# Side-chain replacements in a minibinder against a dehydrogenase-like target

The starting design was a helical, 63-residue minibinder that lay with helices 1 and 3 against a trans-1,2-dihydrobenzene-1,2-diol dehydrogenase-like protein from Boreoeutheria.

Target sequence: PHLSLDPFPVLSSSLYGLQAIWTRFFPAVDALKSALAQGIVGDLRVARAEFGVNLTHVPRAIDAAQAGGSLLDLGIYCVQFISMVFNGQRPEKISAVGRLYETGVDDTVSVLLQYPGGVHASFTCSITAELSNTASVSGTKGMVQ

Starting binder: MSEEEKKEKKEREYKERLQDILALLVIYLGDPEAFKEQARAIEKKYGLPPGLFEKYIEAIQKQ

Here is the predicted structure of the unmutated complex.
């Protein structure tokens, strides 16, 4: 049999099925790339994502020594989405606000990424608050979600 | 060290860790060699297992 979507390596076990959760909420990458290439949104203006799942009962997620926290466990998927939208282009400026969980990891973090031309992206991730778990791209002619 | 000084130090260290992780994820994810270099530096700085971030990103990128 093939490898499961529930990977065994230490990094995979720390995800606790987060890839499956994100995939359920995230549109197909090929369809999104095609829509962007066709110019459906017009001139790109904003990309947004959020991913929040209560993980406070998962020991690794709240343990800084095991790379816990909302950015690594959840925010990385938001960053991957935004990076895909901008074809890996670096933002000009990164701003963030957040709060700590009692164990010292990041609890909830919101990030703003500013790109050339006043185009920007933002995301919020949380291991204590359930969020809408959506991602979207918007421009002068429409939105894709 | 006072309780207030301990709290302020912990907040400064967390803010620094947050900035390091954000830069790793946002700036270096699309540049494999730079990512590896920065990930190793962060792992060493915070006492994390070597290769932690590389394995984490590889697992995600194979999706």
């Amino acid at each position: 049999p093939h490898l499961s979507l529930d990977p065994f390596p230490v990094l995979s076990s720390s995800l606790y099925g987060l890839q499956a959760i994100w995939t359920r909420f995230f549109p197909a990458v090929d369809a999104l790339k095609s829509a962007l290439a066709q110019g459906i949104v017009g001139d790109l203006r904003v990309a947004r994502a959020e991913f929040g799942v209560n993980l406070t009962h998962v020991p690794r997620a709240i343990d800084a020594a095991q790379a816990g926290g909302s950015l690594l466990d959840l925010g990385i998927y938001c960053v991957q989405f935004i990076s895909m939208v901008f074809n890996g282009q670096r933002p000009e400026k990164i701003s963030a606000v957040g709060r700590l969980y009692e164990t010292g990891v990041d609890d909830t973090v919101s990030v703003l990424l500013q790109y050339p031309g006043g185009v920007h992206a933002s995301f919020t991730c949380s291991i204590t608050a359930e969020l809408s778990n959506t991602a979207s791209v918007s421009g002068t002619k429409g939105m894709v979600q | 060290m006072s309780e207030e000084e301990k709290k302020e130090k912990k907040e400064r260290e967390y803010k620094e860790r947050l900035q390091d992780i954000l830069a790793l994820l946002v700036i270096y994810l699309g540049d494999p060699e730079a990512f590896k270099e920065q990930a190793r530096a962060i792992e060493k700085k915070y006492g994390l297992p070597p290769g932690l971030f590389e394995k984490y990103i590889e697992a995600i990128q194979k999706q």

Along helix 1, I21, L22, L25 and V26 covered a hydrophobic surface that included target L71, L72, I76, V79 and V111. Helix 3 placed F53 and Y56 against target L72, and I57 and I60 against target I76. All structures and changes in binding were computed, and none was checked by experiment.

Each step modified the best design so far, called the parent. Residues belong to the binder unless labelled as the target's.

## 1. R17E/I27K

In helix 1, R17 grazed target G104 and V105, among others, while I27 rested on target R90 and I94. The double replacement scored level with the parent and was not kept. E17 had no stable partner, whereas K27 stayed against target R90 and gained a backbone hydrogen bond with it.

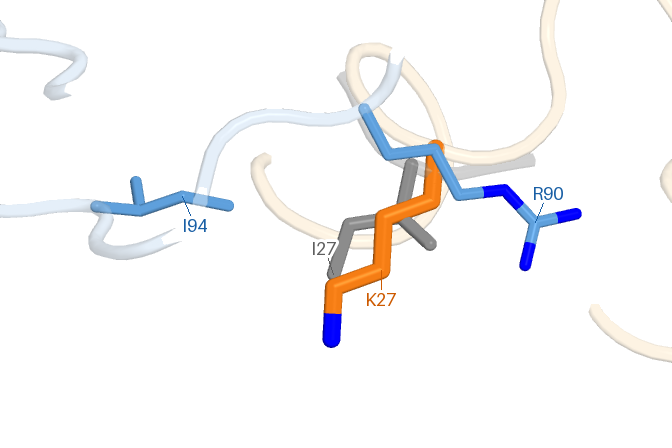
I27K is shown with target R90 and I94, with the old side chain gray, the new one orange and target residues blue. Each close-up shows one of several predicted models, with close polar atoms joined by dashes; the description keeps to bonds found in a majority of the models.

## 2. L25E

L25, in helix 1, lay against target L72 and I76. With glutamate there, computed binding went down. The binder could not be placed reliably, plausibly because burying a carboxylate among aliphatic side chains strips it of water without supplying a polar partner.

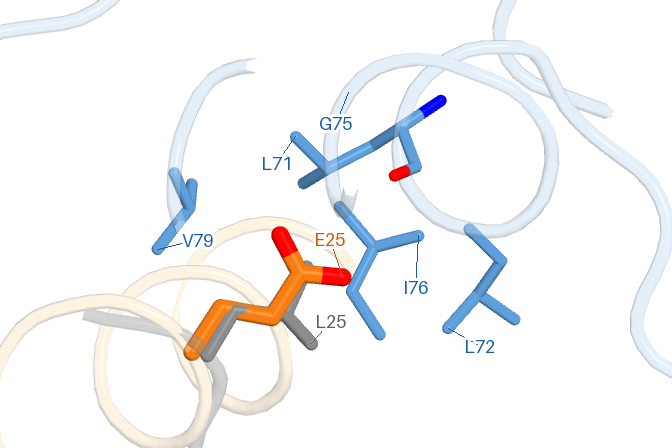
L25E is shown with target L71, L72, I76 and V79.

## 3. Q61M

Q61, in helix 3, only brushed target Q80. Methionine left the prediction essentially unchanged. Its contact was just as faint, suggesting that this position was too peripheral to profit from a nonpolar side chain.

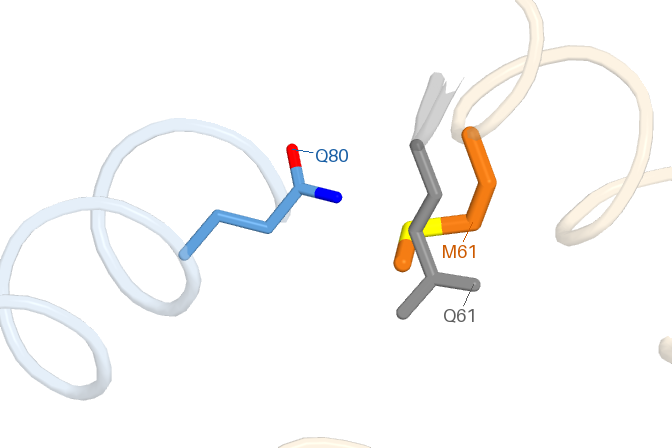
Q61M is shown beside target Q80.

## 4. I57W

I57, in helix 3, leaned on target I76. The tryptophan variant came out about even with the parent. W57 made no lasting contact, although Y14 gained a hydrogen bond to target D106. The original contact at position 57 therefore appeared dispensable.

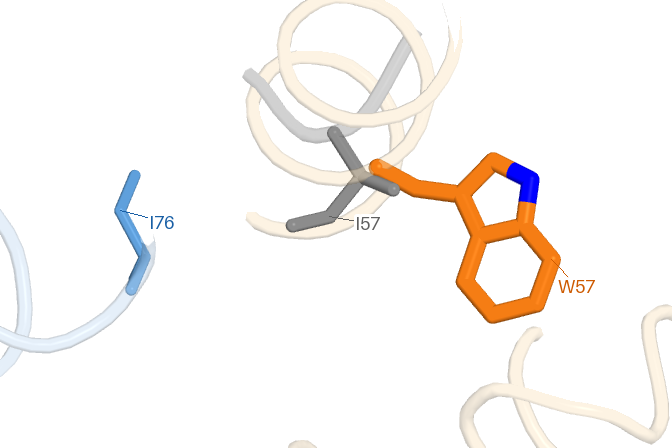
I57W is shown beside target I76.

## 5. L25I/I27V

L25 contacted target L72 and I76, and I27 contacted target R90 and I94. Together, the replacements were computed to be neutral. I25 met target L71, I76 and V79, while V27 remained on target R90 and added a backbone hydrogen bond. Unlike glutamate, isoleucine kept position 25 hydrophobic, which probably explains the tolerance.

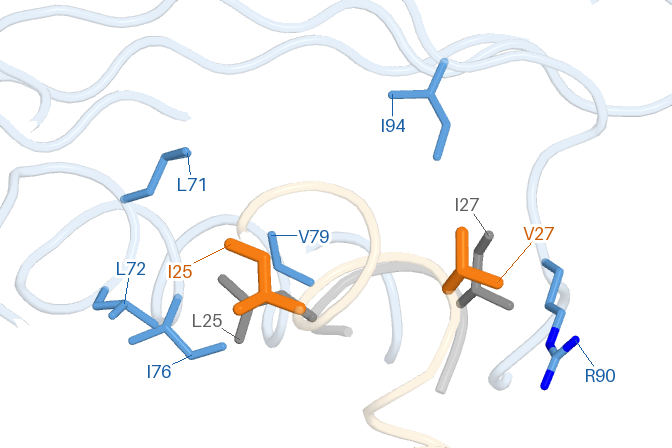
L25I/I27V is shown with target L71, L72, I76, V79, R90 and I94.

## 6. L25D

Aspartate replaced the leucine that covered target L72 and I76. The variant came out behind in the prediction. As with glutamate, no dependable binding arrangement emerged, consistent with a nonpolar patch that accommodates acids poorly at either length.

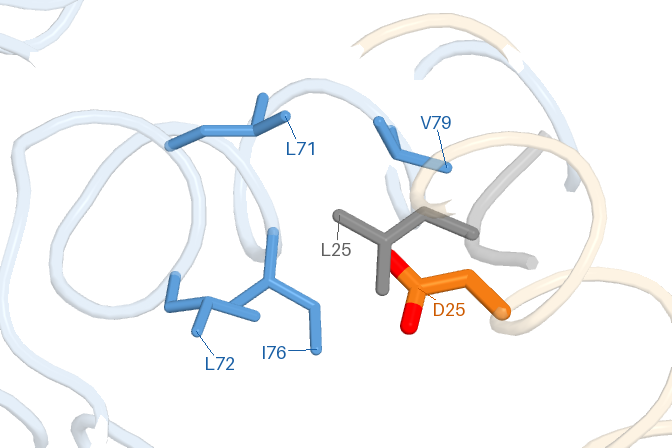
L25D is shown with target L71, L72, I76 and V79.

## 7. A59E

A59, in helix 3, made glancing contact with target Q19. Glutamate was predicted to boost binding, and this variant became the parent. E59 itself only skimmed target L15, Y16 and Q19. On helix 1, however, Y14 gained a hydrogen bond and R17 a salt bridge to target D106, and L18 reached target A96. Elsewhere, L48 and I57 lost contacts. The benefit may have been indirect, since E59's own contacts did not explain it.

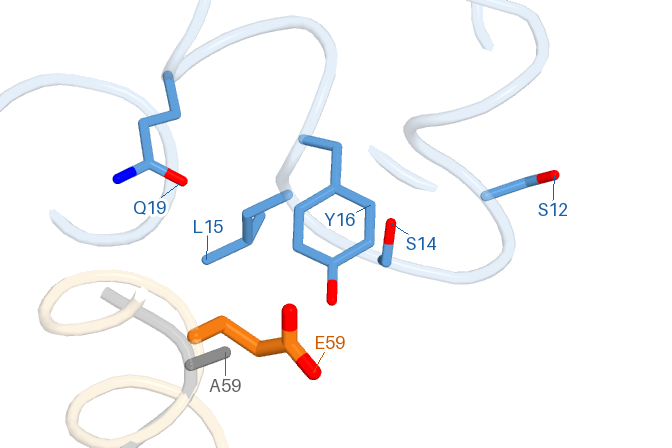
A59E is shown with target L15, Y16 and Q19.

## 8. R17K/V26I

R17 now paired with target D106, and V26 sat among target V79, P91, I94 and L113. These conservative replacements scored below the parent. I26 kept the same neighbors, but K17 formed no salt bridge, Y14 lost its hydrogen bond, and L22 left target I94. Either weaker polar anchoring or crowding by isoleucine could have been responsible.

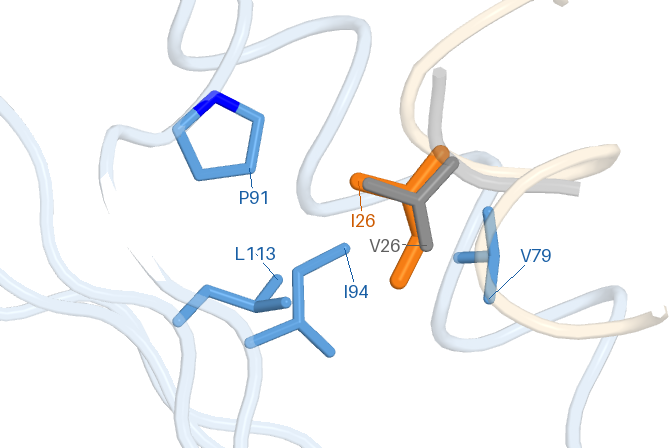
V26I is shown with target V79, P91, I94 and L113.

## 9. A34E

A34, in helix 2, had no persistent contact with the target. Computed binding held steady with glutamate, and the parent was retained. E34 did form a salt bridge with target R90, but an exposed ion pair may do little more than repay the cost of displacing water.

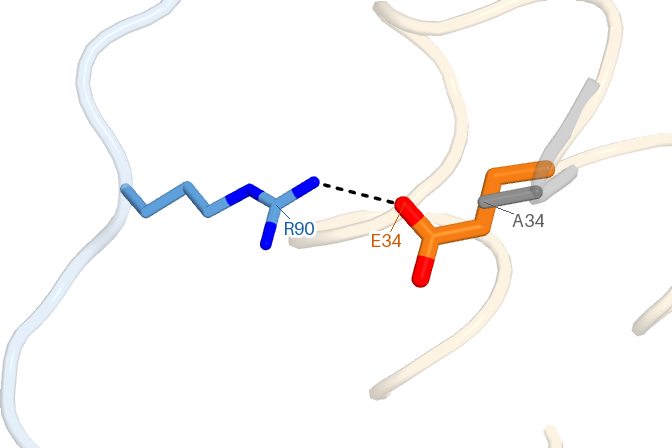
A34E is shown beside target R90.

## 10. Y56K

Y56, in helix 3, touched target L15, L72 and I76 and hydrogen-bonded to target R60, D73 and the L72 backbone. Lysine made no appreciable difference in the prediction. K56 stayed against target L72, bonded to the target A67 backbone and formed a salt bridge with target D73. These interactions perhaps offset the loss of the ring and repulsion from nearby target R60.

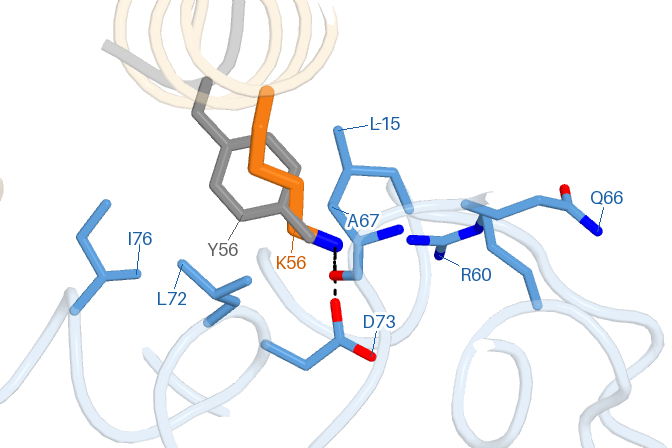
Y56K is shown with target R60, A67, L72 and D73.

## 11. R17D

Aspartate replaced the helix 1 arginine that formed a salt bridge with target D106. The change was computed to be strongly unfavorable, and the binder's placement became uncertain. Repulsion from target D106 may have contributed, but glutamate had been tolerated in step 1, on an earlier parent and alongside I27K. Aspartate's shorter reach and poor helix propensity may therefore also have mattered.

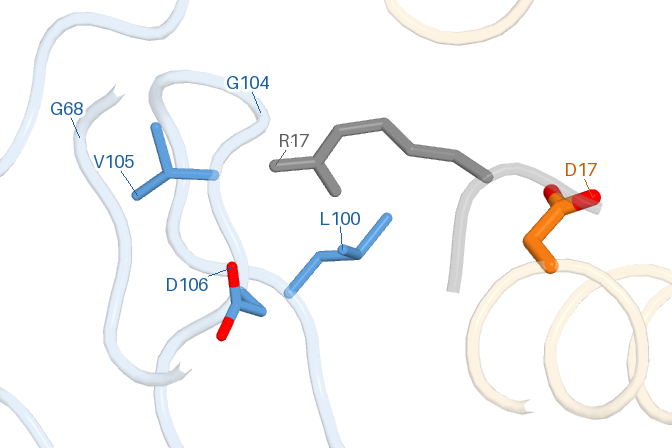
R17D is shown with target G104, V105 and D106.

## 12. Y56H

Y56 combined nonpolar contacts with hydrogen bonds to target R60, D73 and the L72 backbone. Histidine scored on a par with it and was not adopted. H56 preserved those bonds and lay against target A67 and L72, while Y14 switched its hydrogen bond from target D106 to the target R99 backbone. Position 56 apparently accepted different side chains offering both packing surface and a polar group.

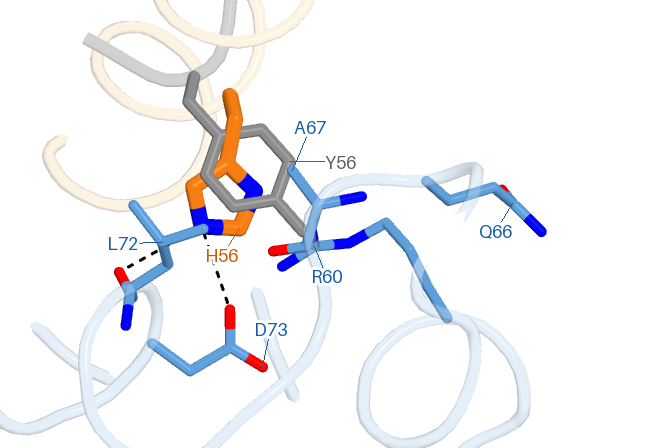
Y56H is shown with target R60, A67, L72 and D73, with the old binder superimposed on the new pose.

## 13. I21M/V26S

On helix 1, I21 covered target L71 and L72, and V26 met target V79, P91, I94 and L113. Computed binding went down sharply, and no reliable complex was obtained. Placing a small, polar serine in hydrophobic surroundings was a plausible cause, although its effect could not be separated from that of methionine.

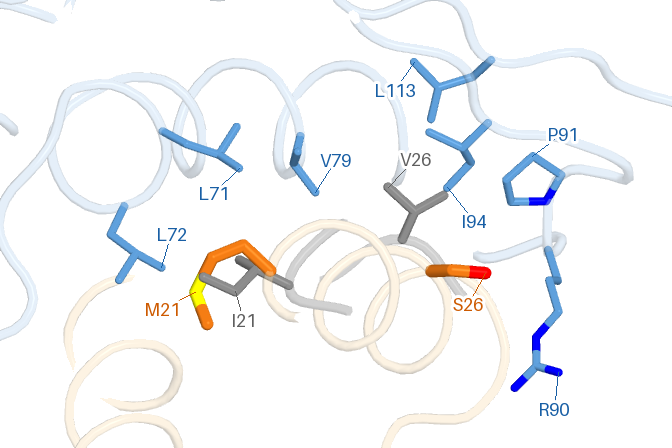
I21M/V26S is shown with target L71, L72, V79, P91, I94 and L113.

## 14. L22V

L22, in helix 1, pressed against target L71, I94 and V111. Valine came out far ahead in the prediction and was carried forward. V22 kept the same partners, but the binder shifted, and its Q19 gained a hydrogen bond to the target I94 backbone. The R17 salt bridge was lost, as were the contacts of Y56 with target L15 and its hydrogen bond to target D73. The smaller side chain may have let the helix settle better against the target's strands, outweighing those losses.

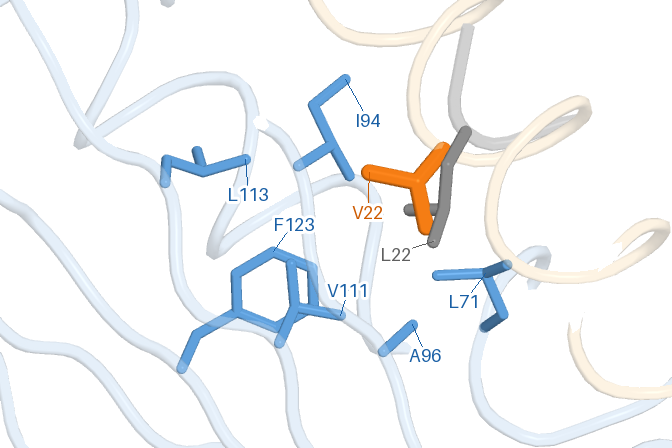
L22V is shown with target L71, I94, V111 and F123.

## 15. Y14F/I60Q

Y14, in helix 1, lay across target G98, R99 and L100 and hydrogen-bonded to target D106. I60, in helix 3, no longer had a regular partner. The pair of replacements was predicted to diminish binding. F14 kept the ring contacts without the hydrogen bond, while Q60 touched target Y77 and bonded to target Q80. Binder Q19 moved its hydrogen bond to the target A96 backbone. These contacts did not reveal which replacement was costly.

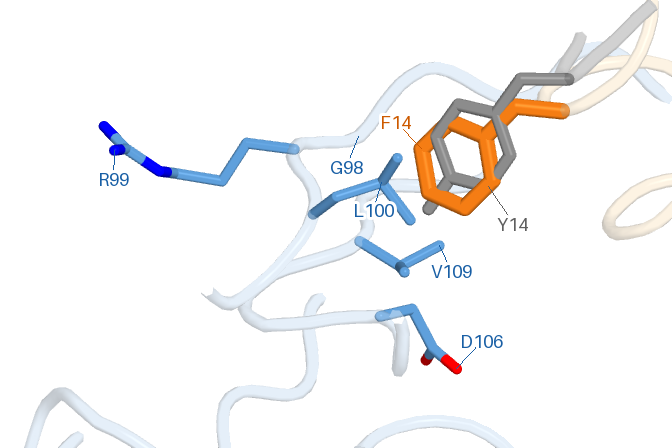
Y14F is shown with target G98, R99, L100 and D106.

## 16. K15Y/E59Y

K15, in helix 1, lightly touched target A96, as E59 did target R60. The double tyrosine variant scored below the parent. Y15 rested on target V97, whereas Y59 found no stable partner. Removing the glutamate favored in step 7 might account for the decline, but neither replacement was tested alone.

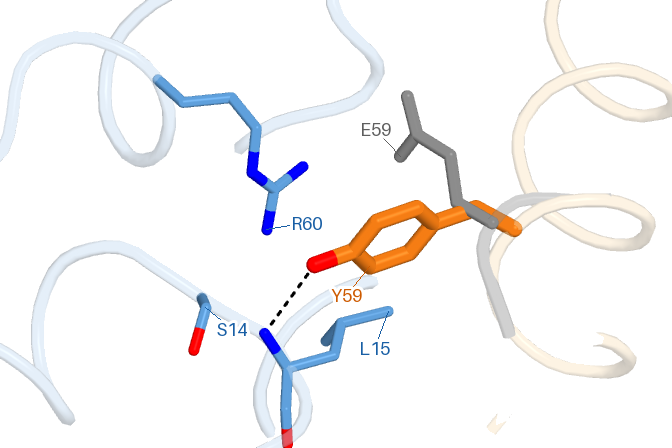
E59Y is shown with target S14, L15 and R60.

## 17. Y14F/Q19E

Y14 was hydrogen-bonded to target D106, and binder Q19 to the target I94 backbone. This combination was computed to be favorable and became the parent. The binder shifted again, with F14 retaining the ring contacts and E19 lying along target I94, S95 and A96, bonded to the A96 backbone. L18 reached target L71 and D106, and V22 reached target F123, while L18, L25 and V26 shed other contacts. The contrast with step 15 suggested that the partner replacement mattered, although neither Y14F nor Q19E was isolated.

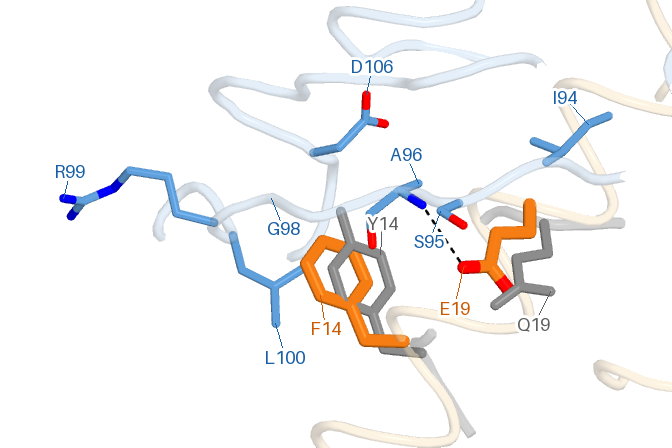
Y14F/Q19E is shown with target I94, S95, A96, G98, R99, L100 and D106.

## The resulting design and the target's preferences

The best design carried Y14F/Q19E/L22V/A59E. It scored far above the start in predicted binding, and its interface was modelled with confidence.

Final binder: MSEEEKKEKKEREFKERLEDIVALLVIYLGDPEAFKEQARAIEKKYGLPPGLFEKYIEEIQKQ

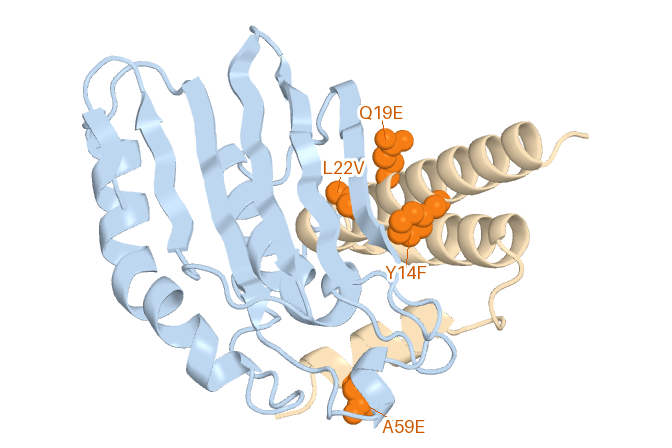
The whole final complex is shown with the target pale blue, the binder pale orange and the side chains that differ from the start as orange spheres.

The predictions favored an interface carried by the nonpolar face of helix 1. An aromatic ring at position 14 covered target G98 to L100, and aliphatic residues at 18, 21, 22, 25, 26 and 29 followed the surface around target L71, I76, V79, P91 and V111. Size mattered at 22, where valine was much preferred to leucine. At the margins, glutamate was favored at 59 and, together with F14, at 19.

Helix 3 covered target A67 and L72 through L52, F53 and Y56 and was more permissive, accepting lysine or histidine at 56. The predictions argued against acids at 25, aspartate at 17 and the pairs I21M/V26S, R17K/V26I, Y14F/I60Q and K15Y/E59Y. New salt bridges at 34 and 56 brought no computed gain, so the fit of the hydrophobic face appeared to matter more than added charge pairs.